Interviewer: The starting design is a nanobody against a putative quinol monooxygenase from Shimia, both numbered sequentially along the chain.

Target: MRETVVVSFSTDERDADHVASALKTLAARARNMPGCVSYAATTVEDDPSEFHIRQKWDNATSWTEYLNSEAHFDFQIAVFGMLSDLTISKQAPLRSSRTLCLALAS

Starting nanobody: QVQLQESGGGLVQAGDSLRLSCAASGRTDGINIMGWFRQAPGKEREFVAGINWSSGRTHYADFVKGRFTISRDNVKNTVYLQMNSLKPEDTAVYYCAAKVLVPSGGEARLISYWGQGTQVTVSS

Folding the sequences together gives this model.
């Protein structure tokens, strides 16, 4: 089953360019990893210090291999101590159409 | 929720060796990375060495590579820094640091924790 994962964090303003650069390197490496369907890193409009990374992986195993990878480790070392409020959220699809249709038809 | 306790600092002569330890306690089952930073008087804190907790892979700052070795004991949740061929410019407060994955409601957080530091002084 595909995994959709959103990672969010912020930085101090003076670290934002460094973190963005390190994140571009991470994204390029991650896109080449087995099981990576997509990997997109963005900042919030008008706030280059707030980052969002939307990832899709073929399955939970591929995502776990990414977390333990050299690419992920090198990124975390490069930005160590610079990230605030880092969250990892797994996204689920909306409930199945059959179940949802029954609830709405009532 | 994670406590980091450093030990092993002290006053030594140039050329001596010293071994730092840092024990993690509390909610430790999410440890992702542990490592060492240092801060000399009048300078910014700088990375020294780090270890990926699950794989054991290490990374060293260029200036200490070859003289220092980081290692871990998974059972004791302890990271070590073996410091050989110490120089006066290695004089600093050494800080243990950890990144810990912590569940929080429907999400996880990756939180940084710091020890209080241990002084290493290398005299000529």
């Amino acid at each position: 089953m595909r995994e959709t994962v959103v990672v969010s964090f912020s930085t101090d303003e003076r670290d934002a360019d460094h973190v963005a650069s390190a994140l571009k390197t991470l994204a390029a490496r991650a896109r080449n990893m087995p099981g990576c369907v997509s990997y997109a890193a963005t900042t919030v409009e008008d706030d280059p210090s707030e980052f969002h990374i939307r990832q899709k992986w073929d399955n939970a195993t591929s995502w776990t291999e990414y977390l333990n990878s050299e690419a992920h480790f090198d990124f975390q070392i490069a930005v160590f101590g610079m990230l605030s409020d880092l969250t990892i959220s797994k996204q689920a699809p909306l409930r199945s159409s059959r179940t949802l249709c029954l609830a709405l038809a009532s | 929720q994670v406590q980091l306790q450093e030990s092993g600092g002290g006053l030594v002569q140039a050329g001596d060796s010293l071994r730092l330890s840092c024990a993690a306690s509390g909610r430790t089952d999410g440890i992702n990375i542990m490592g060492w930073f240092r801060q000399a008087p009048g300078k910014e804190r700088e990375f020294v060495a780090g270890i990926n907790w699950s794989s054991g892979r290490t990374h060293y700052a260029d200036f200490v590579k070859g003289r220092f070795t980081i290692s871990r004991d998974n059972v004791k949740n302890t990271v070590y820094l073996q410091m050989n061929s110490l120089k006066p410019e290695d004089t600093a407060v050494y800080y243990c640091a950890a990144k810990v994955l912590v569940p929080s409601g429907g999400e996880a957080r990756l939180i940084s924790y710091w020890g209080q530091g241990t002084q290493v002084t290398v005299s000529s």

How does it sit?

Designer: Every structure and effect on binding here comes from computation, not experiment. CDR1 and CDR2 meet the target's helical stretch around E70 and F73. The binder's framework residues F47, F37 and W114 cover target I77 and F80, while CDR3 pairs backbone to backbone with the strand at target L86 and I88.

Interviewer: Would G50R, in CDR2, disrupt predicted binding?

Designer: Yes, severely. G50 only grazes target F73 and I77, and with arginine the model finds no reliable pose. A long, charged side chain probably fits poorly against that hydrophobic surface.

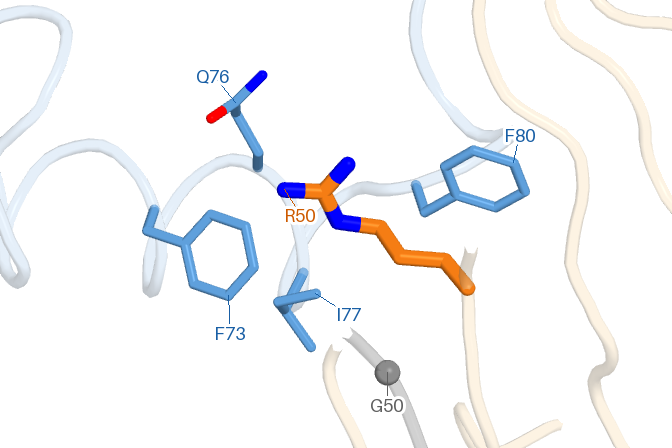
G50R near target F73, Q76, I77 and F80, with the old side chain gray, the new one orange and target residues blue. Each close-up shows one of several predicted models, with close polar atoms joined by dashes; some don't hold up in repeat predictions, and the text doesn't count them.

Interviewer: Does the G106D variant retain less predicted affinity than the incumbent?

Designer: No, it holds much more and becomes the incumbent. This CDR3 glycine has no stable contact, whereas aspartate just brushes target K90, and binder S54 now rests against target N68. Charge attraction or a stiffer loop might help, but such slight contacts don't explain so large a gain.

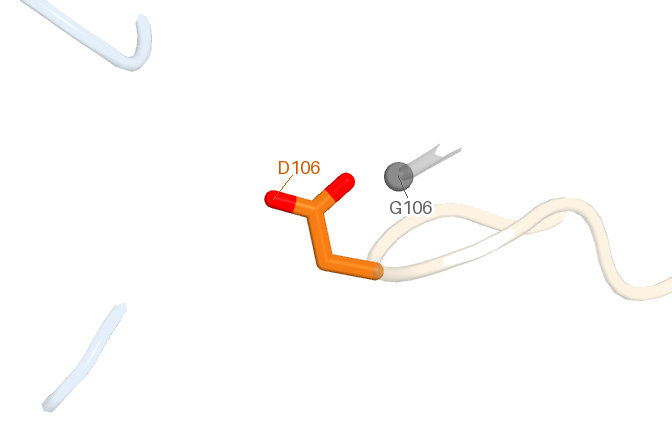
G106D, with no target residue close enough to be drawn.

Interviewer: Is S54N something I'd regret ordering?

Designer: Not really; predicted binding is about the same. In CDR2, asparagine keeps serine's contact with target N68 and adds a hydrogen bond to it, with no evident benefit. The incumbent keeps serine.

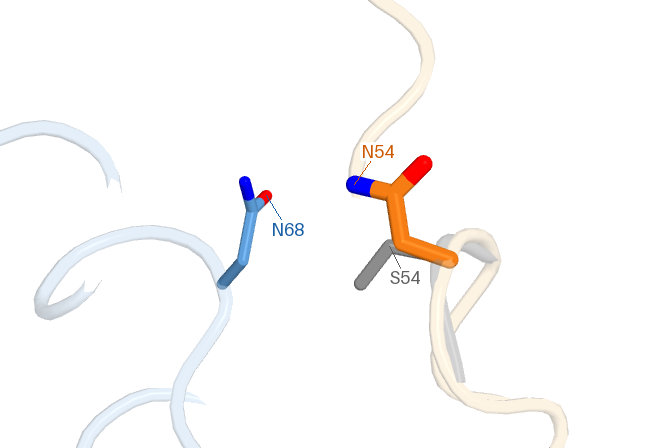
S54N beside target N68.

Interviewer: Does N52W make the binder stick better in the model?

Designer: No, it makes predicted binding much worse. N52, in CDR2, hydrogen-bonds to target E70 and lies against F73. Tryptophan keeps only the F73 contact, and the pose shifts, costing binder N32 its bond to the backbone of target L67. The ring seems too bulky for this polar junction.

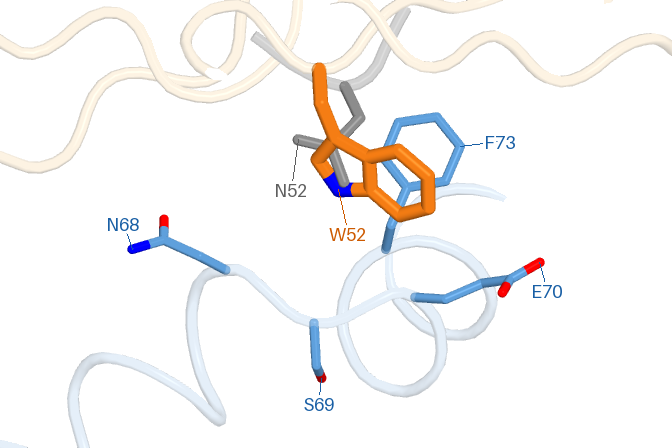
N52W among target N68, S69, E70 and F73.

Interviewer: Pick the word for predicted binding with G50L/R57N: stronger or weaker?

Designer: Weaker, by a lot. Within CDR2, leucine adds packing against target F73, I77 and F80, but asparagine trades R57's salt bridges with E70 and D74 for a hydrogen bond to E70. Lost charge pairing or crowding at position 50 could each be responsible.

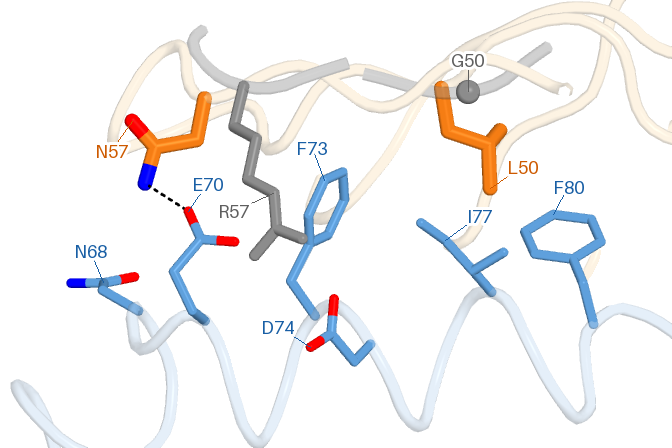
G50L/R57N with target E70, F73, D74, I77 and F80.

Interviewer: Is R57I/A98F expected to disrupt binding?

Designer: Yes, badly, and no dependable pose emerges. Isoleucine cannot make R57's salt bridges, while phenylalanine adds bulk in CDR3 where A98 only skims target F80. The two effects can't be separated.

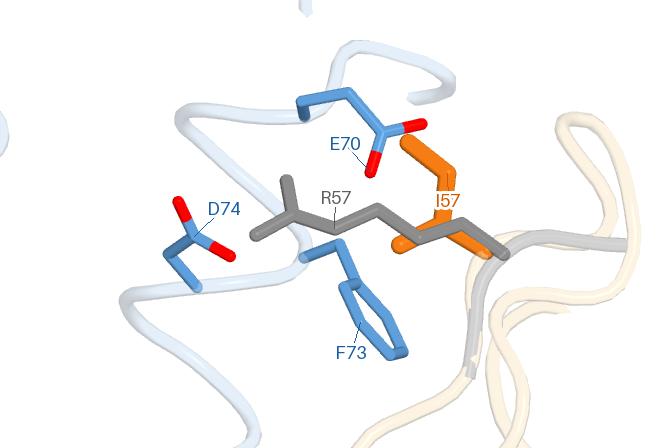
R57I near target E70, F73 and D74, with the variant laid onto the earlier pose.

Interviewer: Does I33A leave less predicted affinity than the incumbent has?

Designer: Yes, far less. I33, in CDR1, sits against target F73 and Q76, and with alanine the complex can't be placed with confidence. That suggests this spot needs enough hydrophobic bulk to reach the helix.

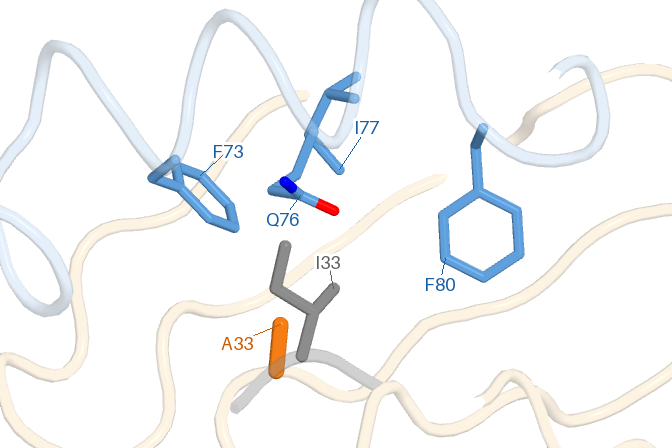
I33A facing target F73, Q76, I77 and F80.

Interviewer: Would I regret ordering K99N/R109T, both in CDR3?

Designer: Probably; predicted binding falls sharply. Asparagine still touches target F80 but lacks K99's hydrogen bond to Q76, and binder W114 loses F80. Position 109 just brushes target L86 and T87 either way. I suspect the loss of lysine's reach, though neither change appears alone.

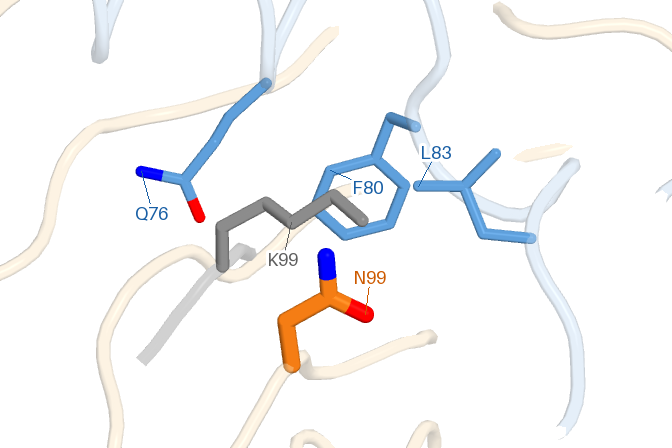
K99N near target Q76, F80 and L83.

Interviewer: Does A98V/L110R, also in CDR3, improve the modelled hold?

Designer: No, it is predicted to be much worse, with no trustworthy pose. Valine enlarges the alanine beside target F80, and arginine replaces a leucine nestled against target Q76 and L86. Crowding or a buried charge could explain it.

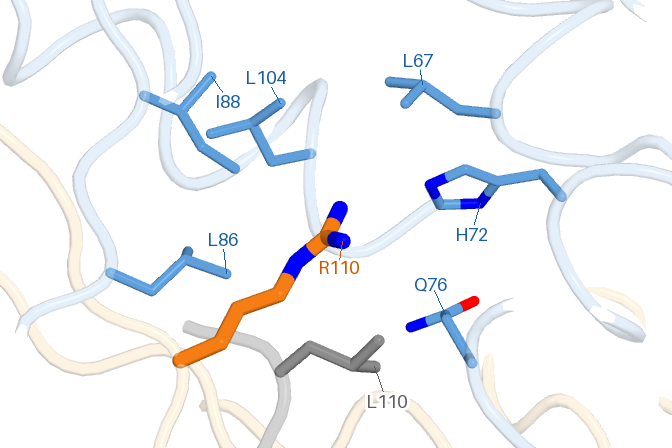
L110R among target L67, H72, Q76, L86 and I88.

Interviewer: Stronger or weaker in the model: I51W/S54N, in CDR2?

Designer: Much weaker. Position 51 hardly reaches target F73 with either side chain, N54 now only grazes N68, and binder N32 loses its bond to L67. Since S54N alone is neutral, tryptophan is the likelier cause, perhaps by distorting the loop.

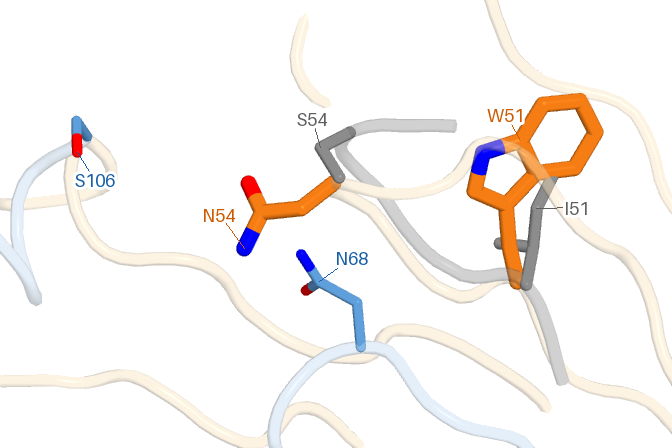
I51W/S54N with target N68 and S106, the old binder laid onto the new pose.

Interviewer: Would N32L/N52Y disrupt predicted binding?

Designer: Yes, greatly. Leucine in CDR1 cannot make N32's bond to the target's L67 backbone. Tyrosine contacts N68, S69 and F73 and bonds to the S69 backbone, but gives up N52's bond to E70. The new contacts apparently don't replace what the asparagines provide.

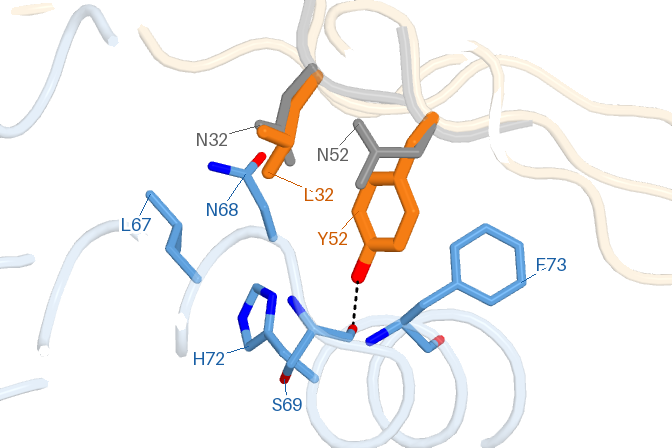
N32L/N52Y with target L67, N68, S69 and F73, the old binder laid onto the new pose.

Interviewer: Does the N52D variant retain less predicted affinity?

Designer: Yes, much less. Aspartate still touches target F73, but the E70 bond goes and the pose moves. It matches asparagine's size, yet lacks the amide donor and probably repels E70. Together with the aromatic variants, this suggests position 52 needs a compact, neutral donor.

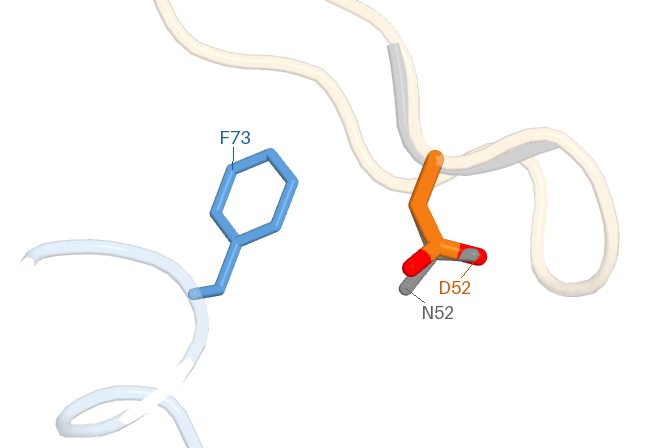
N52D beside target F73.

Interviewer: Is I33L/A108S an order I'd regret?

Designer: No, it improves predicted binding and becomes the incumbent, keeping G106D. Leucine in CDR1 holds on to target F73 and swaps Q76 for the hydrophobic I77. Serine in CDR3 preserves alanine's backbone bond to target I88. Binder H59 gains a bond to E70 and S112 settles against F80, though binder E44 loses a salt bridge with target R14. A better hydrophobic fit is plausible, but neither change can take sole credit.

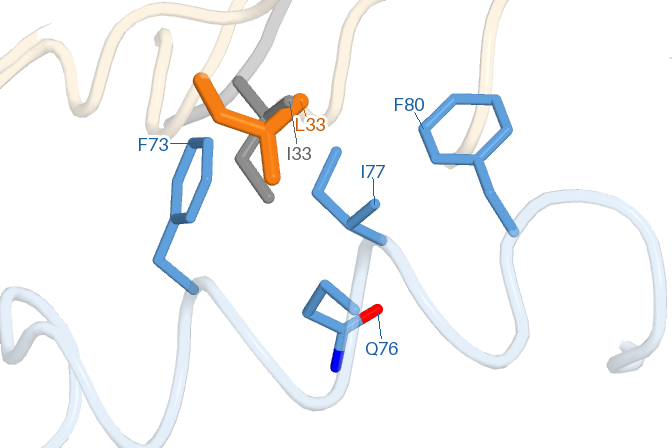
I33L facing target F73, Q76, I77 and F80.

Interviewer: Does N32D help it stick in the model?

Designer: No, predicted binding is far worse. Aspartate bonds to target Q76 instead of the L67 backbone, the pose shifts, and binder N52 loses its bonds to N68 and E70. Asparagine probably donates a hydrogen bond to L67's carbonyl, which a carboxylate cannot do.

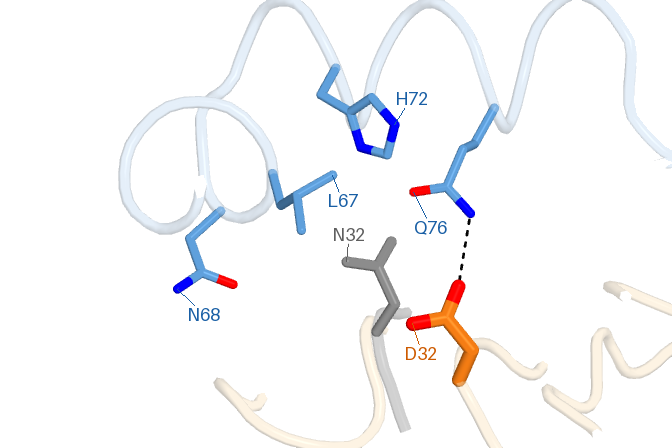
N32D among target L67, N68, H72 and Q76.

Interviewer: Which word fits the prediction for H59F/I111S, stronger or weaker?

Designer: Weaker, markedly. Phenylalanine in CDR2 lies against target E70 and F73 but cannot make histidine's hydrogen bond to E70. Serine in CDR3 loses I111's contact with target D85, and binder L33 also leaves I77. Either change could drive the decline.

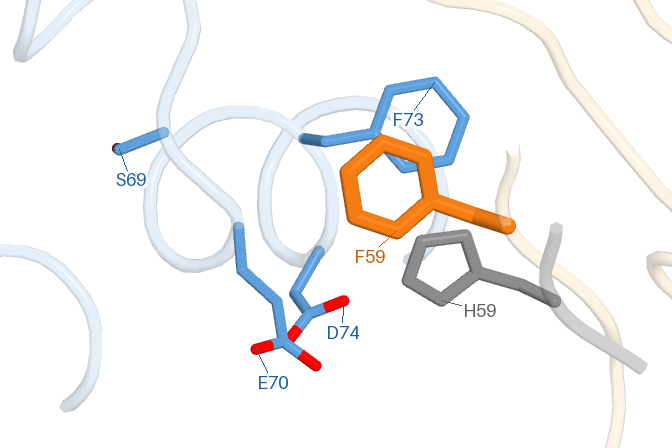
H59F near target S69, E70, F73 and D74.

Interviewer: Is N32Q/L110S predicted to disrupt binding?

Designer: Yes, heavily. Glutamine keeps the amide but loses N32's bond to target L67, so length may matter too. Serine retains L110's backbone bond and contact with target L86 but no longer packs against Q76, and binder K99 loses its Q76 bond. Strand pairing survives, but apparently isn't enough.

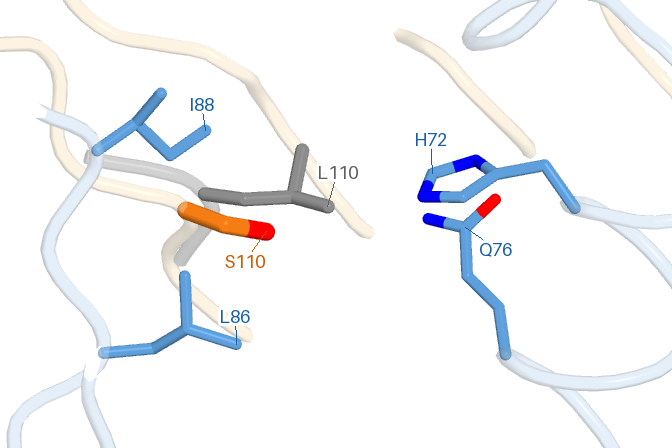
L110S near target H72, Q76, L86 and I88.

Interviewer: Does S55G/S112T retain less predicted affinity than the incumbent?

Designer: Yes, far less. Glycine removes the CDR2 serine's bond to target E70, and threonine in CDR3 only skims F80, where S112 sits snugly. Binder N32 and N52 lose their hydrogen bonds as well. The polar network seems interdependent, though I can't assign the loss to one change.

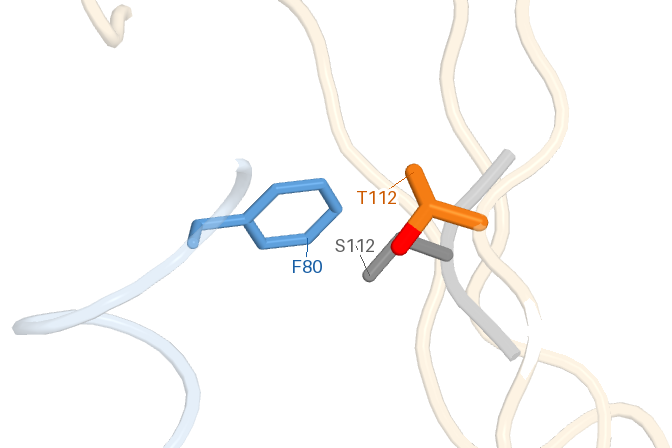
S112T beside target F80.

Interviewer: Which design comes out best?

Designer: The one carrying I33L/G106D/A108S, with a confidently modelled interface and far better predicted binding than the start.

Its sequence is: QVQLQESGGGLVQAGDSLRLSCAASGRTDGINLMGWFRQAPGKEREFVAGINWSSGRTHYADFVKGRFTISRDNVKNTVYLQMNSLKPEDTAVYYCAAKVLVPSGDESRLISYWGQGTQVTVSS

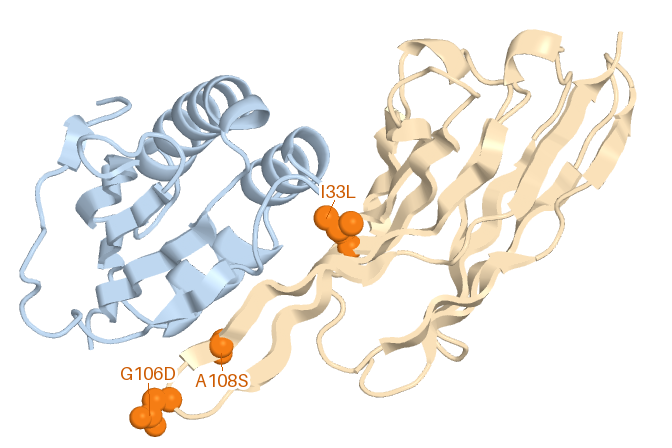
The final complex, target pale blue and binder pale orange, with side chains that differ from the start as orange spheres.

Interviewer: So what does this target want from a binder?

Designer: The predictions favor hydrophobic cover over target F73, I77 and F80: a leucine-sized residue at binder position 33, supported by framework F37, F47 and W114. Beside that patch, they favor compact hydrogen-bonding side chains, with binder N32 reaching the L67 backbone and N52, S55 and H59 surrounding target E70, next to the positive R57.

In CDR3, they favor backbone pairing from positions 108 and 110 to target I88 and L86, with leucine at 110, lysine at 99 reaching Q76, and aspartate at 106, for reasons that remain unclear.

They argue against acidic residues at 32 or 52, shrinking 33 to alanine, and added bulk at 50 or 52. Enlarging 51 or 98 also looks risky, although that evidence, like the case for keeping 55, 57, 59, 99 and 110, comes only from paired changes.